User: What is the target, and where does the binder sit?

Model: It is an S1 motif domain-containing protein from Entomoplasmatales. The binder, a nanobody, meets a patch of helix, loop and strand that mixes hydrophobic and charged side chains. The structures here are models, so every binding effect is a prediction, not a measurement.

User: These are the sequences, numbered sequentially rather than by an antibody scheme.

Target: MINQIVKAKITDIAPFGAFCAVELDGKTYKGLIHISEIANEFIRDINEFIEPGQEVEVKILSIDEAKNQLKLSIKQVNND

Starting nanobody: QVQLVESGGGSVQAGGSLRLSCAASGQGFILPAMGWFRQAPGKEREGVAALKVVTRETYYADSVKGRFTVSLDNAKNTVYLQMNSLKPEDTALYYCAAAERKPKDLLDPAEYDYWGQGTQVTVSA

Predicted starting complex, target first:
Amino acid sequence: MINQIVKAKITDIAPFGAFCAVELDGKTYKGLIHISEIANEFIRDINEFIEPGQEVEVKILSIDEAKNQLKLSIKQVNND
Amino acid sequence: QVQLVESGGGSVQAGGSLRLSCAASGQGFILPAMGWFRQAPGKEREGVAALKVVTRETYYADSVKGRFTVSLDNAKNTVYLQMNSLKPEDTALYYCAAAERKPKDLLDPAEYDYWGQGTQVTVSA
């Protein structure tokens, strides 16, 4: 699962990032996309780029299986 | 103080291809949208192709779908417009633009804040 590209549904925006839900293998994980994983450049307002209810492609960076929690990245999906 | 510089315009026969480039500089923060607009003589400026910078979702005018492709190279701060199967109707001055706030309509020129000086594309029969 680490390094896979999956779809995440954004649930909440905070100053430090975005919370989301990811459905994998019939199981729902809680995800965090840290602001540093949204873009390399400075972000003045996360709400200008993503919003609650939006589905976005993300890369799985790490998994906490005991808590069903994921750390996710948007910027690494498009590392060309 | 965002600067946008277009290049790659020129003259080509119908059916030909051109690739436009737009180099962005001067901002200390990421902008949510960038796109290409065009204005033919006697016509209003119209949206051609645009993308959301973070998610890379793309948007095209109906008249160019399947022929034009917009793309972004983050490493070079450069937006491209690949134009294939060009028609005389595509003749226009092409502008690169960037928006400070997320546009409701990514092809609406009124939603864009920064503009290049334009590059001419001429397509002969």

Is binding lower or higher after the mutations R56Q and E100W?

Model: Far lower, the predictions say. In the starting design, CDR2's Arg56 rests against target Asn78, and CDR3's Glu100 forms a salt bridge with target Arg44. Both charges disappear, and the candidate finds no reliable placement. Losing the bridge is a plausible cause.

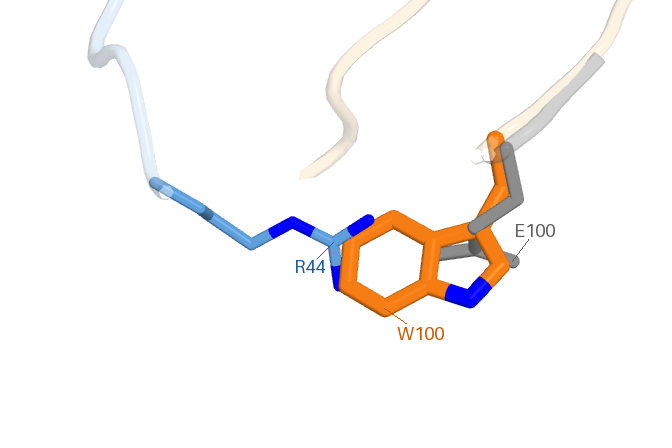
E100W overlaid on the earlier pose near Arg44, with the old side chain gray, the new one orange and target residues blue. In every panel, a dashed line is a polar contact in that particular model; the text counts only contacts that most of the models share.

User: I'm worried P32G, T55V and R101E might wreck binding. Should I be?

Model: Yes, binding is predicted to worsen sharply, with no dependable pose. CDR1's Pro32 normally lies against target Glu48 and Phe49, Arg101 meets that same glutamate, and Thr55 only grazes the target. Glycine may loosen the loop, while Glu101 may repel target Glu48.

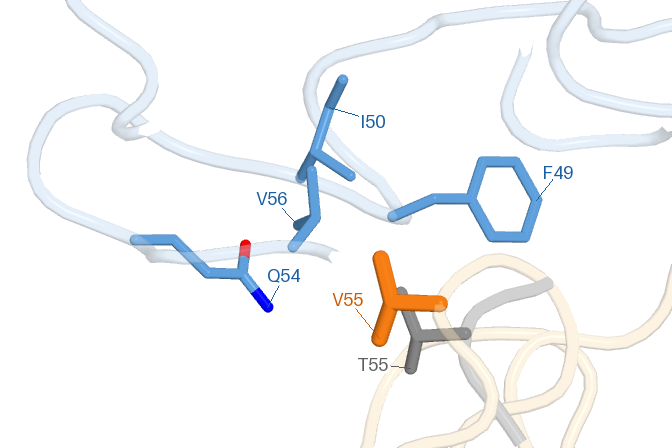
T55V beside target Phe49, Ile50, Gln54 and Val56.

User: Real talk, are T55V, L106P and D113S bad news?

Model: No, the predicted news is neutral. Valine, similar in shape to threonine, brushes the same target residues, and CDR3 positions 106 and 113 make no lasting contact before or after. This suggests T55V is not the previous candidate's problem. The starting sequence remains the working design.

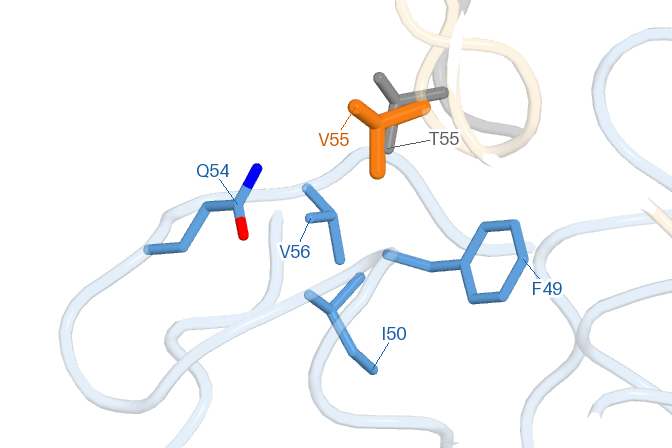
T55V with target Phe49, Ile50, Gln54 and Val56.

User: Is the candidate with G28Y, V53T and E100D an improvement?

Model: Yes, a predicted improvement, and it becomes the working design. Asp100 keeps the salt bridge to target Arg44 and adds a backbone hydrogen bond with it, so the shorter acid may fit better. Tyr28, like the glycine, skims target Phe42, and Thr53 newly brushes target Phe49. No mutation can take sole credit.

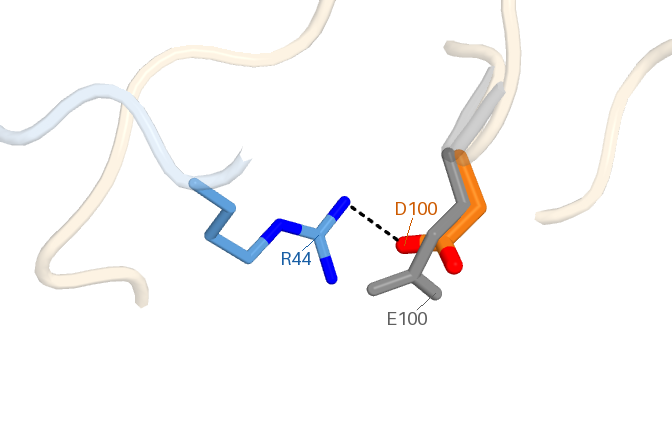
E100D next to target Arg44.

User: Do F29Y and E111D tend to improve or spoil binding?

Model: They improve it in the model, and both carry forward. The contacts don't explain why. CDR1's Tyr29 lies against target Phe42 and Arg44 as phenylalanine does, and position 111 stays off the interface. Meanwhile, binder Arg101 nears the like-charged target Arg44, and framework Asn74 loses a hydrogen bond to target Glu41.

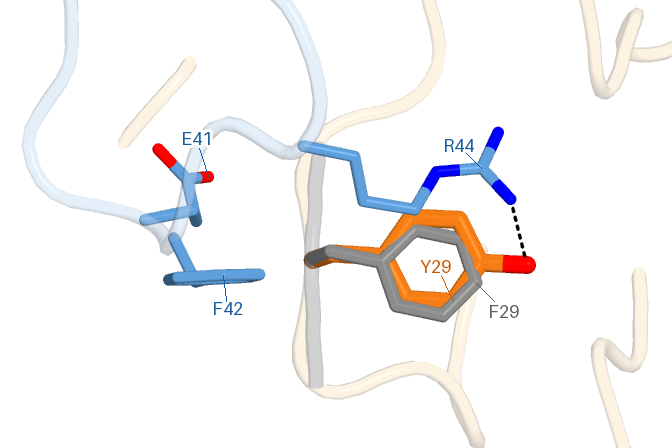
F29Y with target Glu41, Phe42 and Arg44.

User: Is binding lower or higher after Y29F, L31F and D113S?

Model: Predicted higher, making this the working design. The restored Phe29 keeps the same partners, Phe31 grazes target Phe49 just as leucine does, and position 113 remains out of contact. The gain has no evident source, but either ring seems acceptable at 29.

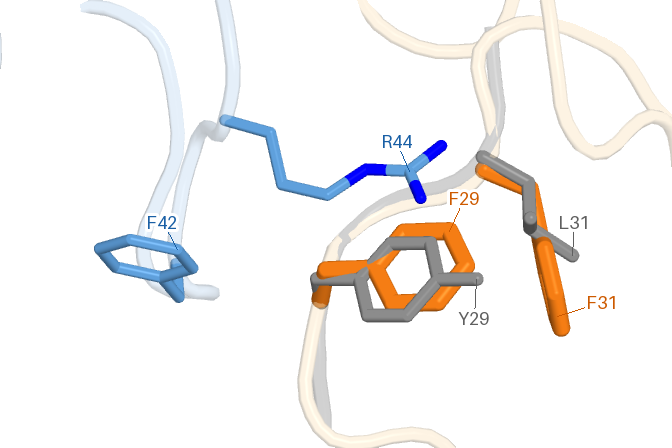
Y29F and L31F, shown with target Phe42 and Arg44.

User: Should I worry about V54I and D100K?

Model: Yes, expect much weaker binding. Binder Val54 nestles among target Ile38, Phe49 and Ile74, where isoleucine could be crowded. Lysine replaces Asp100's attraction to target Arg44 with likely repulsion. The candidate has no trustworthy pose, and either mutation could be responsible.

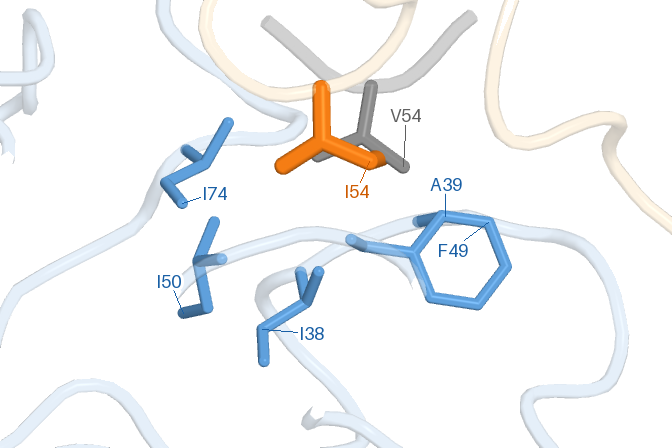
V54I among target Ile38, Phe49 and Ile74.

User: Are Y28W and D100Y bad news?

Model: Yes, modelled binding suffers badly. Tyr28 by now lies against target Phe42 and Arg44, and tryptophan does likewise. Tyr100 retains the backbone hydrogen bond and touches target Arg44, but cannot form the salt bridge. Simple contact appears to be a poor substitute for charge.

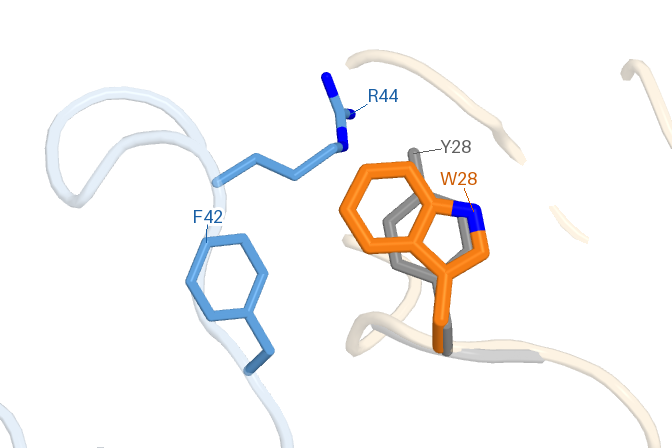
Y28W beside target Phe42 and Arg44.

User: Do F29E and I30S improve on the working design?

Model: No, they are a predicted step backward. Glu29 keeps target Phe42 but loses Arg44. Ser30 hydrogen-bonds to target Glu41's backbone, yet gives up isoleucine's contacts with target Ala39 and Ile43. Despite new CDR1 contacts, Asp100's salt bridge and Arg56's contact with target Asn78 vanish, suggesting the interface shifts.

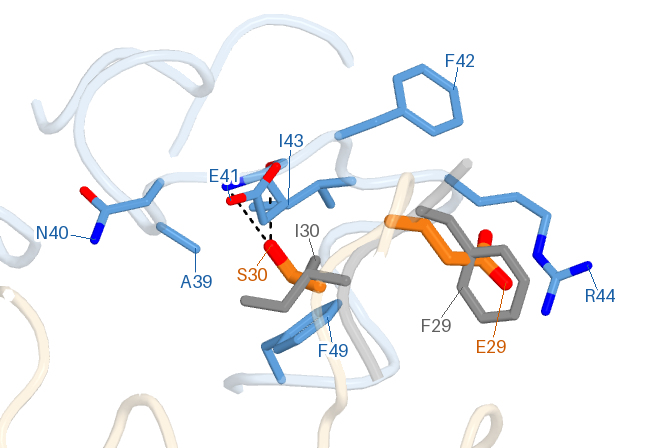
I30S and F29E along target Ala39 through Arg44, with Phe49.

User: Would Y28F and K102N improve or spoil binding?

Model: They are expected to spoil it. Phe28 loses target Arg44 and only skims Phe42. Asn102 preserves lysine's contact and backbone hydrogen bond with target Glu48, but not its salt bridge to target Glu51. That acidic patch probably prefers a positive partner.

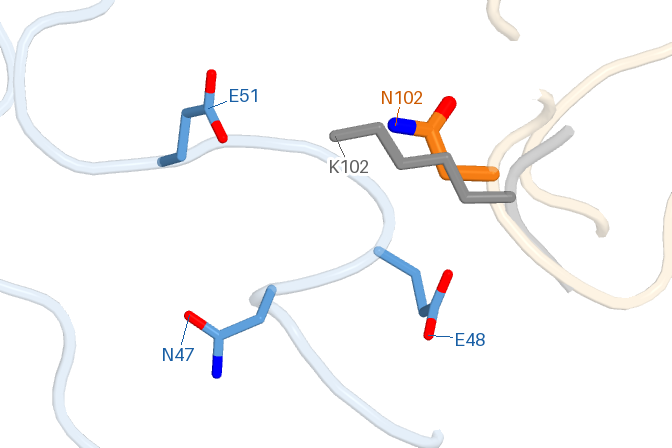
K102N near target Asn47, Glu48 and Glu51.

User: Is binding lower or higher with T53L, T55S and R56Q?

Model: Much lower, as computed. Leu53 and Ser55 lose the threonines' light contacts around target Phe49, and binder Gln56 hardly reaches target Asn78, which arginine rests against. CDR2 seems to lose its hold, though the three effects can't be separated.

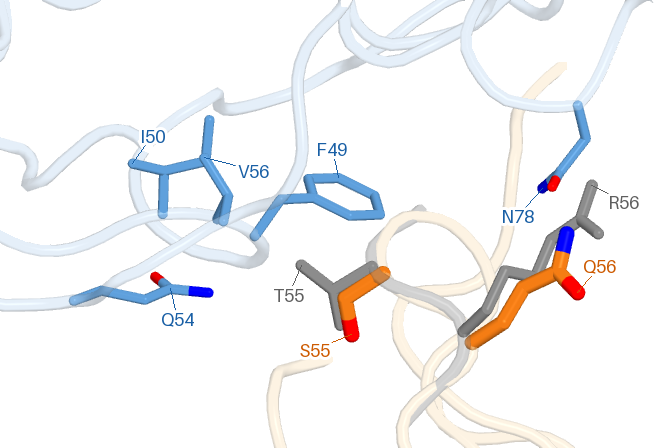
T55S and R56Q with target Phe49, Ile50, Gln54, Val56 and Asn78.

User: I'm worried about I30Y and T53S. Should I be?

Model: Yes, predicted binding drops steeply, and no convincing pose emerges. Ile30 fits among target Ala39, Glu41, Ile43 and Phe49, with a backbone-to-backbone hydrogen bond to target Phe42. A broad, rigid ring may not fit there. Thr53 only brushes the target, making its replacement the less obvious suspect.

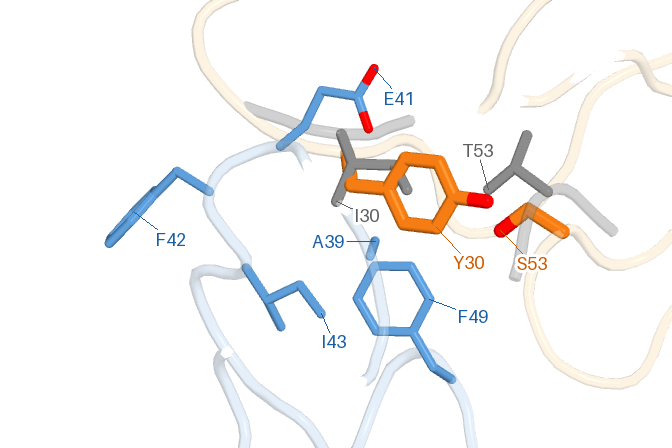
I30Y and T53S with target Ala39, Glu41, Phe42, Ile43 and Phe49.

User: Real talk, are P32E and D100Y bad news?

Model: Yes, binding suffers heavily in the prediction, and the pose is uncertain. Glutamate replaces the proline resting on target Phe49, bringing negative charge near target Glu48. Tyrosine again removes the acid that pairs with target Arg44.

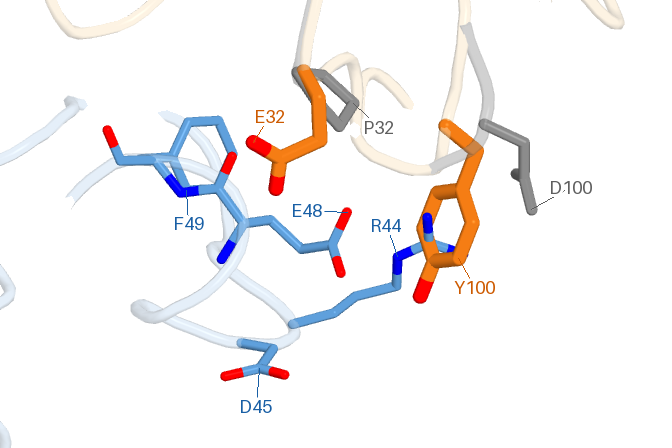
D100Y and P32E overlaid on the earlier pose, with target Arg44, Asp45, Glu48 and Phe49.

User: Is the Y28F and I30K candidate an improvement?

Model: Yes, a modelled improvement, and the new working design. Lys30 loses target Ile43 but keeps Ala39, Glu41, Phe49 and the backbone bond to Phe42, while adding a salt bridge to Glu41. Its long carbon chain can plausibly stand in for isoleucine as its tip reaches the acid. Phe28 again makes less contact than tyrosine, so lysine is the likelier contributor.

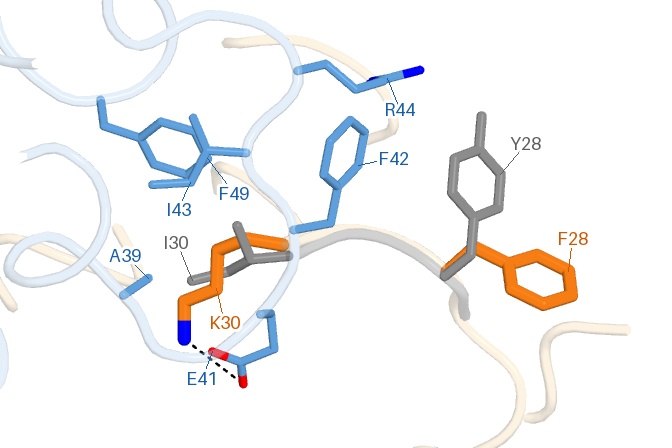
I30K and Y28F with target Ala39, Glu41, Phe42, Arg44 and Phe49.

User: Do F28W, P32I and T55M tend to improve or spoil binding?

Model: They are predicted to spoil it badly, although contacts grow. Trp28 settles against target Phe42 and Arg44, Ile32 touches target Glu48 as well as Phe49, and Met55 presses on target Ile50, Val56 and Ile74. Binder Lys102 also hydrogen-bonds to target Asn47's backbone. These contacts don't explain the drop; perhaps CDR1 needs proline's rigidity.

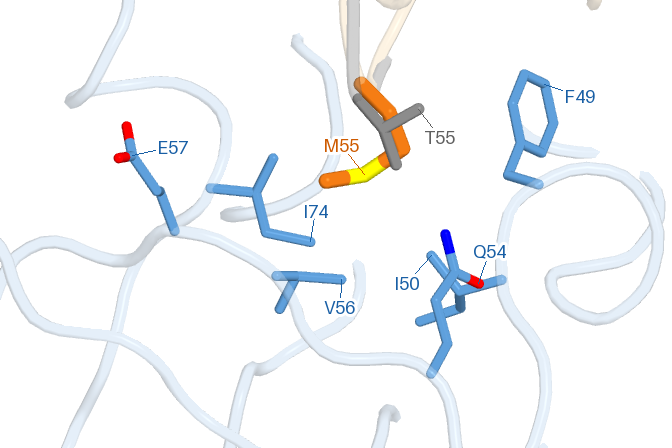
T55M beside target Phe49, Ile50, Val56 and Ile74.

User: Is binding lower or higher after F29L and T55D?

Model: Far lower, by prediction. Leu29 keeps target Phe42 but loses Arg44. Asp55 hydrogen-bonds to target Gln54, but puts charge beside a largely hydrophobic patch. Binder Phe28 and Lys102 gain hydrogen bonds, whereas Asn74 loses its regained bond to target Glu41, and Arg56 loses both target Asn78 and a salt bridge to Asp80.

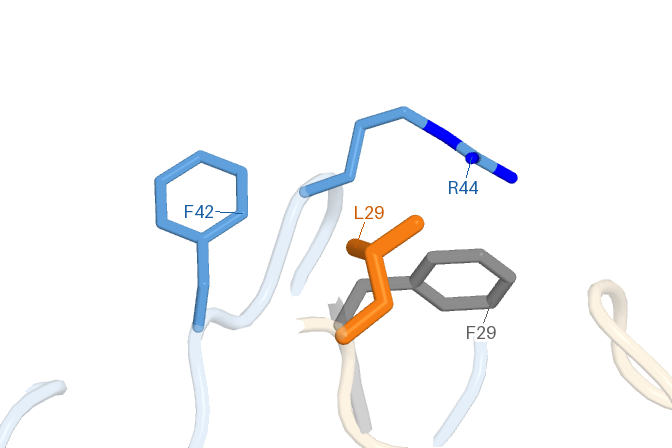
F29L next to target Phe42 and Arg44.

User: Which design comes out best?

Model: The working design reached with Y28F and I30K. Relative to the start, it carries G28F, I30K, L31F, V53T, E100D, E111D and D113S. Its predicted binding is far better, and its interface is modelled with confidence.

Final nanobody: QVQLVESGGGSVQAGGSLRLSCAASGQFFKFPAMGWFRQAPGKEREGVAALKTVTRETYYADSVKGRFTVSLDNAKNTVYLQMNSLKPEDTALYYCAAADRKPKDLLDPADYSYWGQGTQVTVSA

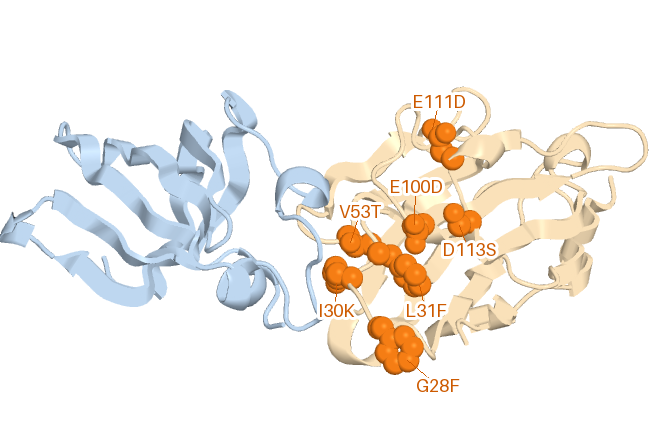
The final complex, with the target pale blue, the binder pale orange and side chains that differ from the start as orange spheres.

User: So what does this target want from a binder?

Model: The predictions favor complementary charges around a snug hydrophobic contact. That means an acid at binder position 100 for target Arg44, and positive side chains at 30, 102 and 56 for target Glu41, Glu51 and Asp80, respectively. They also favor phenylalanine or tyrosine at 29 against target Phe42 and Arg44, proline at 32 on target Phe49, and valine at 54 among target Ile38, Phe49 and Ile74.

Candidates fare worse in the models when they remove those charges, replace Pro32, put a ring at 30 or tryptophan at 28, or depart from threonine or valine at 55. Because mutations come in groups, each preference is an inference. Extra contact alone does not ensure better predicted binding.